# Side-Chain Swaps in a Minibinder for a Virion Structural Protein

## The site and the starting design

The most distinctive residue of this site is an arginine in a loop, a positive charge at the edge of a largely hydrophobic surface. The target is a virion structural protein from Xanthomonadaceae, and the binder is a 66-residue minibinder. Structures and outcomes alike were computed with a structure prediction model, not measured, and real binding may differ.

Target sequence: MSAAPFDVGLVITRLQAAGTDLRKIQGATDYAAVRSLQDFPAPCAYVLLGRDTATQTKTGTSLPGKQTPLQQALEVHFGVVVLARNYREQRGAQVSDVLRDLLGQVRNALLGWTPPVAGGRACQLVSGNLEDYDNATAMWIDVWQTQQIIKPEIRA

Starting design: MSEDFKNPFDIYILLFKGLRYGEKAEEKDPEKYSKKYEDFLDAMDRGDVEKALEIYLEFKKAVESQ

Folding the sequences together gives this model.
């Protein structure tokens, strides 16, 4: 769909092809199956669509009752949530090293990668935060930025 | 009001923290928190973010206060 929101499935496919140590890479809707912390297939990642914001609009002449052929460039944000688990043989410092390596792998796959969408641009890292951890589990979120151009598909 | 849940990342953060603190609260007092754990999951499933947050904060208090 030429006006649909950014397809984070493209990011999932890219990460799967990159050969990371992540056991599973899933989309936002997959959390509905999670009923306990043990259900996370760590090390894993979840790819989530964030906000998009119009940055440029080409405005044509509007006619009553007609759809104007418009184009909007959107600044698109998406997130990669990385979950790592400390197994009994690994302590917190070792979990930090595993998490660092996983993040490096994800960032190596995405930094500079241009999603195959209309008006796509190289992905740029916006921010990274350690959101939570304990002796068993760590959660990190990287926020990325790219671009997509949307336009109406068909005019009657 | 918790209107900062406009970002879909906040939903995943809430899920992860709610599971972590809920499991710990249930370990400390299963009779008090087993139903609340299910209530948290039900709230998440129906998209009731305000209720899920309320339950998460209860779990957090229980875990951090002993």
């Amino acid at each position: 769909m030429s006006a649909a929101p950014f397809d984070v499935g493209l990011v999932i496919t890219r990460l799967q092809a990159a050969g990371t140590d992540l056991r599973k890479i899933q989309g936002a809707t997959d959390y509905a199956a999670v009923r306990s912390l043990q259900d996370f297939p760590a090390p894993c990642a979840y790819v989530l669509l964030g906000r998009d914001t119009a940055t440029q609009t080409k405005t044509g002449t509007s006619l009553p009752g007609k759809q104007t052929p418009l184009q909007q460039a959107l600044e698109v944000h998406f997130g990669v949530v990385v979950l790592a688990r400390n197994y009994r043989e690994q302590r917190g410092a070792q979990v930090s090293d595993v998490l660092r390596d996983l993040l490096g792998q994800v960032r190596n796959a995405l930094l500079g990668w241009t999603p195959p969408v209309a008006g796509g641009r190289a992905c740029q890292l916006v921010s990274g935060n350690l959101e939570d951890y304990d002796n068993a589990t760590a959660m990190w979120i990287d926020v990325w930025q790219t671009q997509q151009i949307i336009k109406p598909e068909i005019r009657a | 009001m918790s209107e900062d849940f406009k970002n879909p990342f906040d939903i995943y953060i809430l899920l992860f923290k709610g599971l972590r603190y809920g499991e710990k609260a249930e370990e400390k007092d299963p009779e008090k928190y087993s139903k609340k754990y299910e209530d948290f999951l039900d709230a998440m499933d129906r998209g009731d973010v305000e209720k899920a947050l309320e339950i998460y904060l209860e779990f957090k208090k229980a875990v951090e206060s002993q």

The arginine is target R35. In the starting design, binder helix 2 approached it with three residues: Y37 hydrogen-bonded to its backbone, E38 formed a salt bridge with it, and L41 lay against it. Binder helix 1 covered the rest. F9, I13 and F16 faced the target's strands, where L48, F78, L83, M139, I141 and V143 form a greasy surface edged by the acids E131 and D132. Y12, I11 and L15 met target Y31, while L19 and E23 reached the loop and helix around S36, L37 and F40. K17 and R20 lay near D132. This design was the first current lead, and each trial below was built on the lead of its moment.

## Along helix 1 and across to helix 2

Trial 1 made the swap L19->M, and the variant ranked level with the current lead, which stayed in place. Binder L19, in helix 1, had touched target S36 and F40. M19 kept both and added V34, R35 and L37. Methionine is long and flexible, which probably let it reach more of the loop, but the wider contact brought no predicted gain.

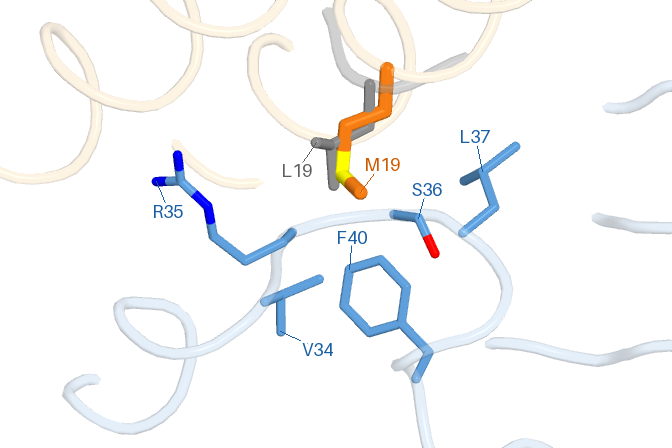
L19->M in the binder, with the old side chain in gray, the new one in orange and target residues V34, R35, S36, L37 and F40 in blue. Here and below, any dashes link polar atoms that lie close in one sampled model; only those that persist from model to model count as bonds in the text.

Trial 2 combined Y12->M/L15->N/E38->K. Predicted affinity was essentially unchanged, so the lead was kept. Binder Y12 had hydrogen-bonded to the backbone of target A28; M12 lost that bond, though its own backbone now bonded to Y31 and its side chain touched V81. N15 still met Y31. K38 lost the salt bridge with target R35, as expected when two positive charges face each other. The contacts do not show what offset that loss.

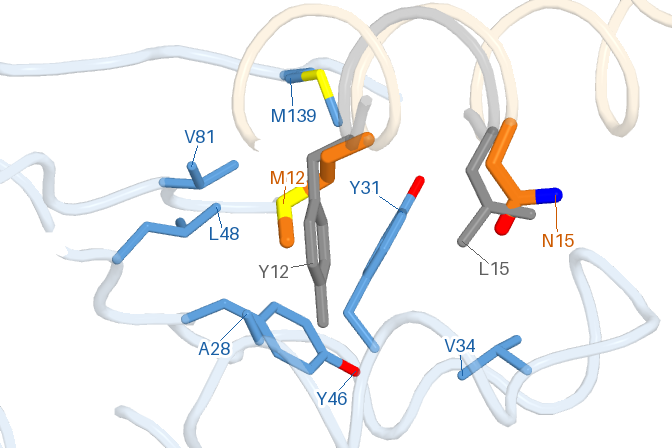
Y12->M and L15->N, with target residues A28, Y31, V34, Y46, L48, V81 and M139.

Trial 3 tested D45->Y on helix 2, and the result was a predicted binder no better or worse than the current lead, which did not change. Binder D45 had made only marginal contact with target A32. Y45 settled against that alanine, and binder Y12 gained a hydrogen bond to the backbone of target T29. A small alanine probably offers a large aromatic ring little to hold.

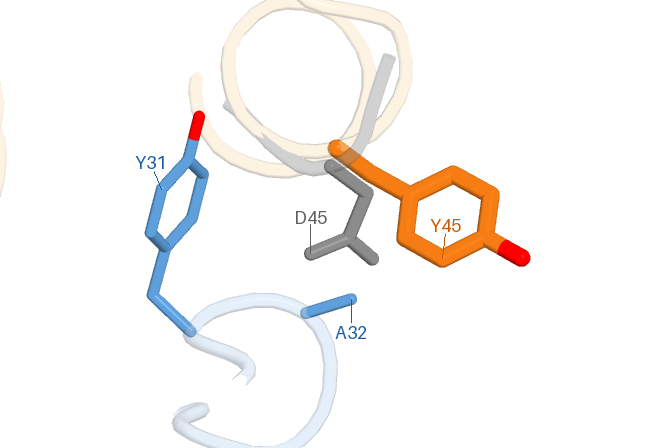
D45->Y, with target residues Y31 and A32.

## The hydrophobic strand surface

Trial 4 replaced one aromatic residue, F16->L, and the variant ranked about equal to the current lead, so nothing was carried forward. Binder F16 had been buried against target L37, L83, D132, T137 and M139. For L16 the model gave no dependable placement, so its contacts cannot be read. Leucine is also hydrophobic, which may be why the swap was tolerated.

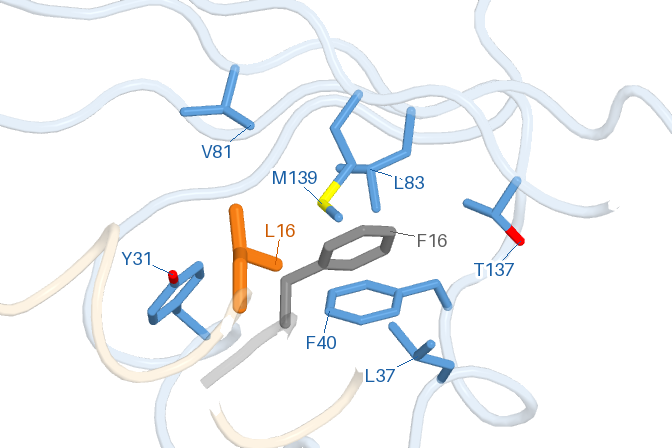
F16->L, with target residues Y31, L37, F40, V81, L83, T137 and M139.

Trial 5 joined F9->L/I13->E/Y37->L and was a poorer predicted binder; the lead remained. In the lead, binder F9 covered target L48, G50, F78, G79, I141 and V143, I13 touched E131 and I141, and Y37 bonded to the backbone of R35. The variant's pose was too uncertain to show what replaced these contacts. E13 would put a negative charge near target E131, a likely source of repulsion, but the three swaps were not separated.

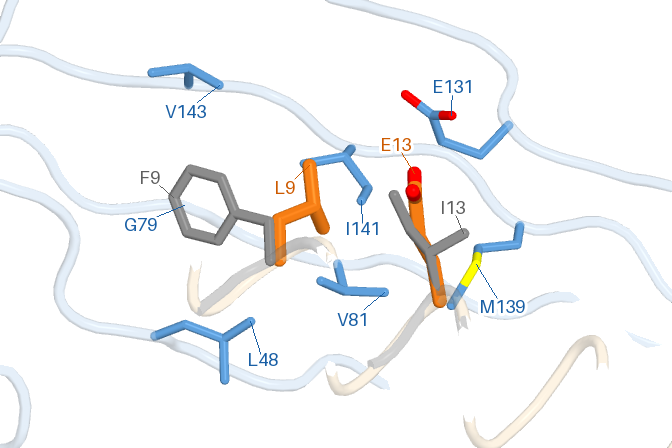
F9->L and I13->E, the variant laid onto the earlier design's pose, with target residues L48, G79, V81, E131, M139, I141 and V143.

Trial 6 changed F9->V alone. Predicted affinity held steady, and the current lead stood. The smaller V9 kept only target L48 and I141 of the six residues that F9 had touched. Valine remains hydrophobic, which perhaps compensated in part, yet the contacts do not fully explain why so large a loss of surface cost nothing.

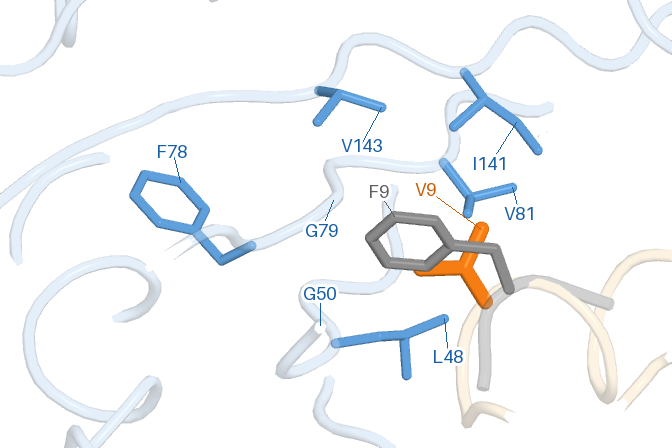
F9->V, with target residues L48, G50, F78, G79, V81, I141 and V143.

Trial 7 brought together I13->E/F16->L/K24->R, and the variant ranked lower than the current lead, which was retained. Binder I13 had rested on target E131 and I141, F16 on the L37, L83 and M139 pocket, and K24 only marginally on D134. None of the new side chains had a trustworthy position. F16->L had been neutral alone, so the drop probably came from the other swaps or from the combination; a negative charge at position 13, beside E131, is a plausible contributor.

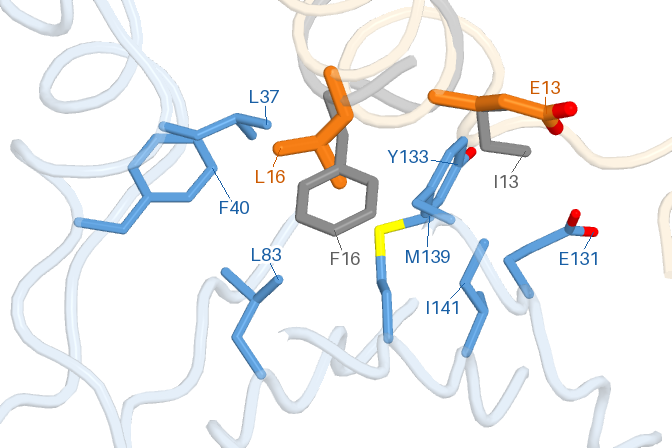
I13->E and F16->L, with target residues L37, F40, L83, E131, Y133, M139 and I141.

## The L37 edge and the Y31 ring

Trial 8 made the swap E23->Q near the end of helix 1. The variant was neither a better nor a poorer predicted binder, and the lead was unchanged. Q23 did what E23 had done, hydrogen-bonding to the backbone of target L37 and lying against its side chain, while binder M44 gained contact with Y31. Glutamine is close to glutamate in size and still polar, so the negative charge appears dispensable here.

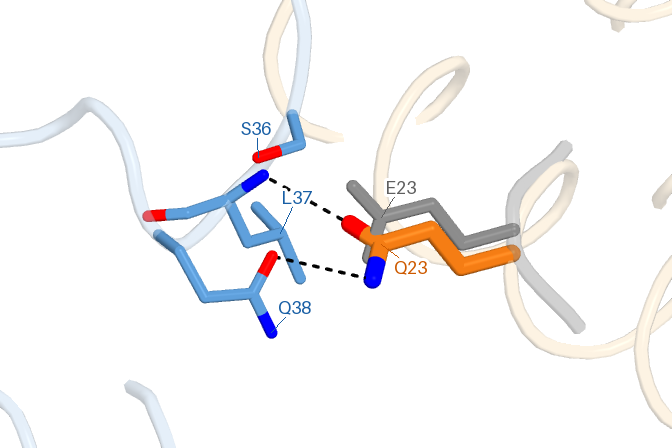
E23->Q, with target residues S36, L37 and Q38.

Trial 9 used E23->Q/K24->L/E38->D, and predicted affinity decreased, leaving the current lead in place. Binder E23 had bonded to the backbone of target L37, K24 had scarcely met D134, and E38 had bridged to R35. The new arrangement could not be placed reliably. Because E23->Q was neutral alone, suspicion shifts to the other two swaps or to the combination: L24 gives up a positive charge near D134, and D38 is a shorter acid facing R35.

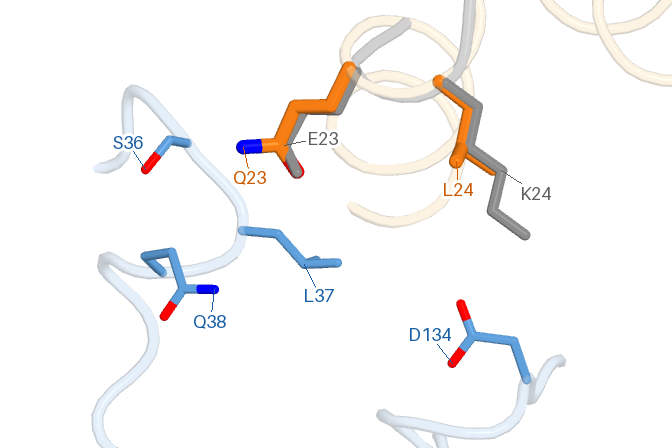
E23->Q and K24->L, the variant laid onto the earlier design's pose, with target residues S36, L37, Q38 and D134.

Trial 10 tried I11->M, which ranked the same as the current lead and was not adopted. Binder I11 had touched only target Y31, and M11 was left with a faint contact there. Binder F9 also lost V143. Both side chains are hydrophobic and the original contact was small, so little was probably at stake.

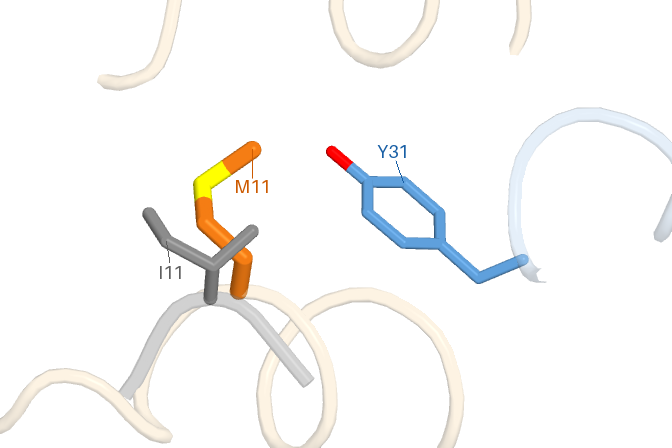
I11->M, with target residue Y31.

## Around D132 and R35

Trial 11 combined K17->R/L19->M/L41->F and was a far better predicted binder, so all three swaps were carried forward into a new current lead. Binder R17 kept K17's hydrogen bond to the backbone of target E131 and its contact with D132, and added a salt bridge with D132. M19 again spread over V34, R35, S36, L37 and F40, and F41 lay against R35 as L41 had. Elsewhere, E23 gained a hydrogen bond to S36, while E38 lost its salt bridge with R35. The new charge pairing at D132 may have helped, but only L19->M had been tried alone, without gain, so the credit cannot be divided.

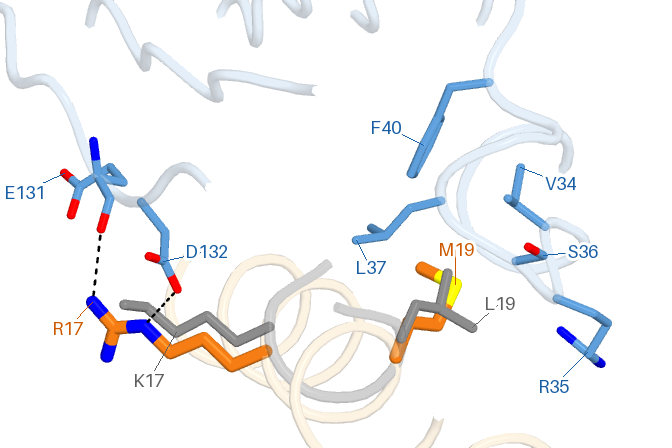
K17->R and L19->M, with target residues V34, R35, S36, L37, F40, E131 and D132.

Trial 12 added L15->R to that design. It ranked higher, and the swap was carried forward, making this the current lead. Binder L15 had touched target Y31 and A32. R15 kept both and hydrogen-bonded to the backbones of A32 and V34, although it also brought a positive charge close to R35. Binder D42 gained a salt bridge with R35. The new polar contacts probably outweighed the repulsion between the two arginines.

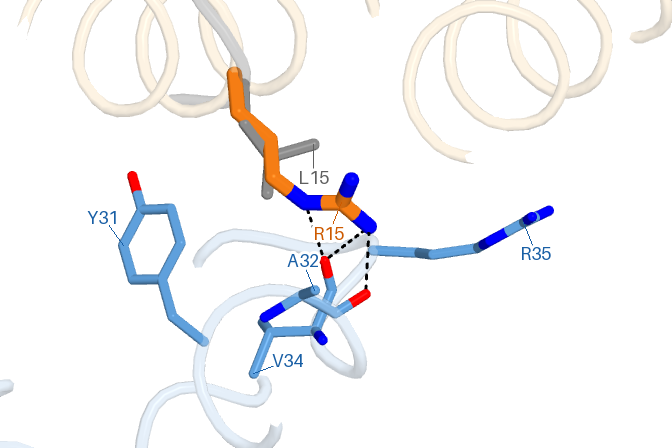
L15->R, with target residues Y31, A32, V34 and R35.

Trial 13 made R17->N/M19->T/F41->D, and the variant was a far poorer predicted binder; the lead stayed. Binder R17 had paired with target D132, M19 had covered the V34 to F40 stretch, and F41 had rested on R35. No reliable pose showed what took their place. N17 is uncharged and T19 is small, so lost pairing and lost hydrophobic surface are both likely factors, with no way to weigh them or D41 separately.

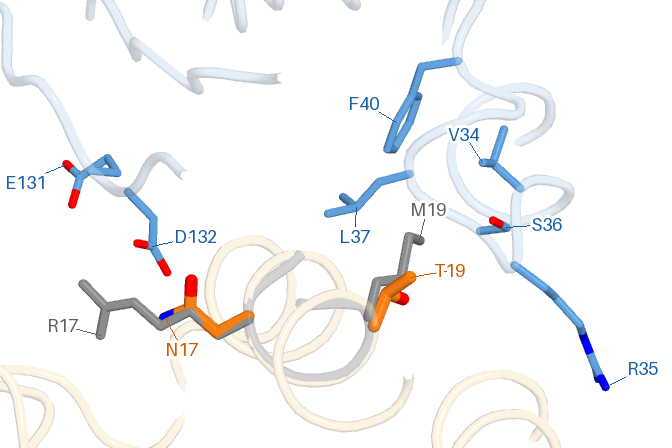
R17->N and M19->T, the variant laid onto the earlier design's pose, with target residues V34, R35, S36, L37, F40, E131 and D132.

## From the Y31 ring to the strand core

Trial 14 joined Y12->I/F16->G/E23->L, and predicted affinity fell sharply, so the lead was kept. I12 lost target A28 but held Y31 and L48. G16, with no side chain, gave up L37, F40, L83, D132, T137 and M139, leaving only a backbone hydrogen bond to Y31. L23 lost its hydrogen bonds to S36 and the L37 backbone, and binder R17 shifted its salt bridge from D132 to E131. The emptied space at position 16 was probably costly, though the trial does not isolate it.

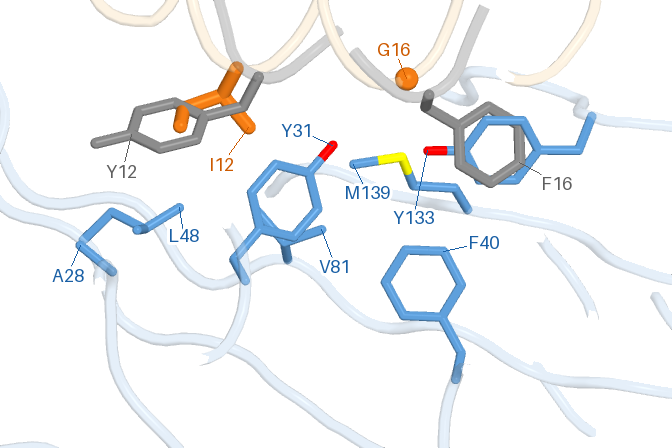
Y12->I and F16->G, with target residues A28, Y31, F40, L48, V81, Y133 and M139.

Trial 15 changed only R15->F. The variant ranked lower, and the current lead was retained. F15 still touched target Y31 and A32 but lost the hydrogen bonds to the backbones of A32 and V34, and binder D42 lost its salt bridge with R35. A phenylalanine side chain cannot hydrogen-bond as arginine does, which probably explains much of the decline.

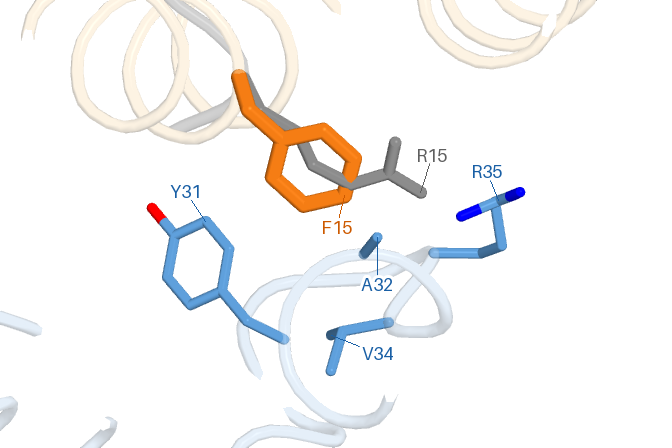
R15->F, with target residues Y31, A32, V34 and R35.

Trial 16 combined Y12->K/I13->T/R15->D and was a much poorer predicted binder, so the lead did not change. Binder Y12 had met target A28, Y31 and L48, I13 had met E131 and I141, and R15 had bonded to the A32 and V34 backbones. The replacements had no dependable pose. Polar side chains at 12 and 13 probably suit the hydrophobic neighbors poorly, but the share of each swap is unknown.

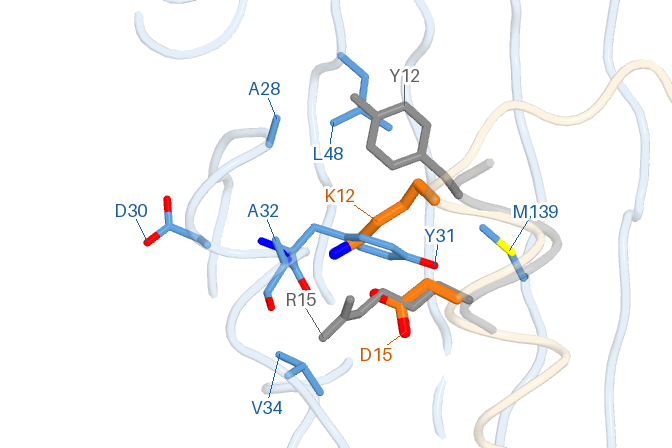
Y12->K and R15->D, the variant laid onto the earlier design's pose, with target residues A28, D30, Y31, A32, V34, L48 and M139.

The best design overall was therefore the lead from trial 12, which carries L15->R/K17->R/L19->M/L41->F and ranked far higher than the starting design.

Final design: MSEDFKNPFDIYILRFRGMRYGEKAEEKDPEKYSKKYEDFFDAMDRGDVEKALEIYLEFKKAVESQ

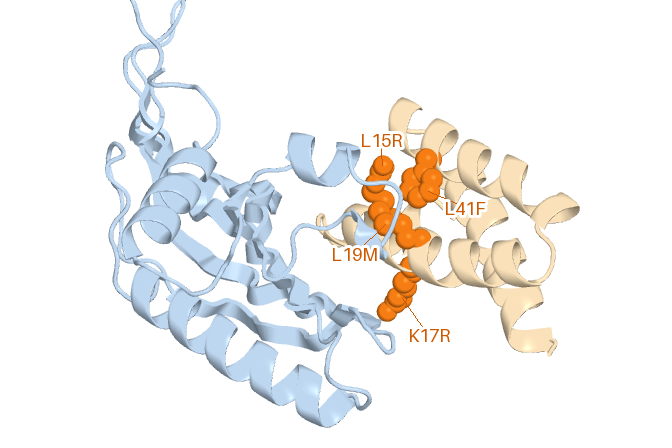
The whole final complex, with the target in pale blue, the binder in pale orange and the side chains that differ from the start as orange spheres.

## What this target wants from a binder

The predictions favor a helix that sets hydrophobic side chains against the strands and charged or polar ones along their rim. Position 15 gives the clearest lesson: arginine outranked both leucine and phenylalanine in single swaps, consistent with its hydrogen bonds to the A32 and V34 backbones. At position 17, arginine suits target D132, though it was only ever tested in company.

Positions 9, 13 and 16 carry the hydrophobic core. Position 9 tolerated valine and position 16 tolerated leucine, so exact shape seems less critical than greasy character. Glycine at 16 and glutamate or threonine at 13 appeared only in losing combinations, and are best avoided on present evidence. Position 12 is less settled: methionine was tolerated in a combination, while isoleucine and lysine appeared in much poorer ones.

At position 19, methionine covers the loop well but gave no gain alone. Position 23 needs a side chain that can hydrogen-bond to the L37 backbone, and glutamate and glutamine served equally. Around R35, the final model gathers acids at 38, 42 and 45 with an aromatic at 41, yet lysine at 38 and tyrosine at 45 were tolerated in the starting design, so no single acid there is proven essential.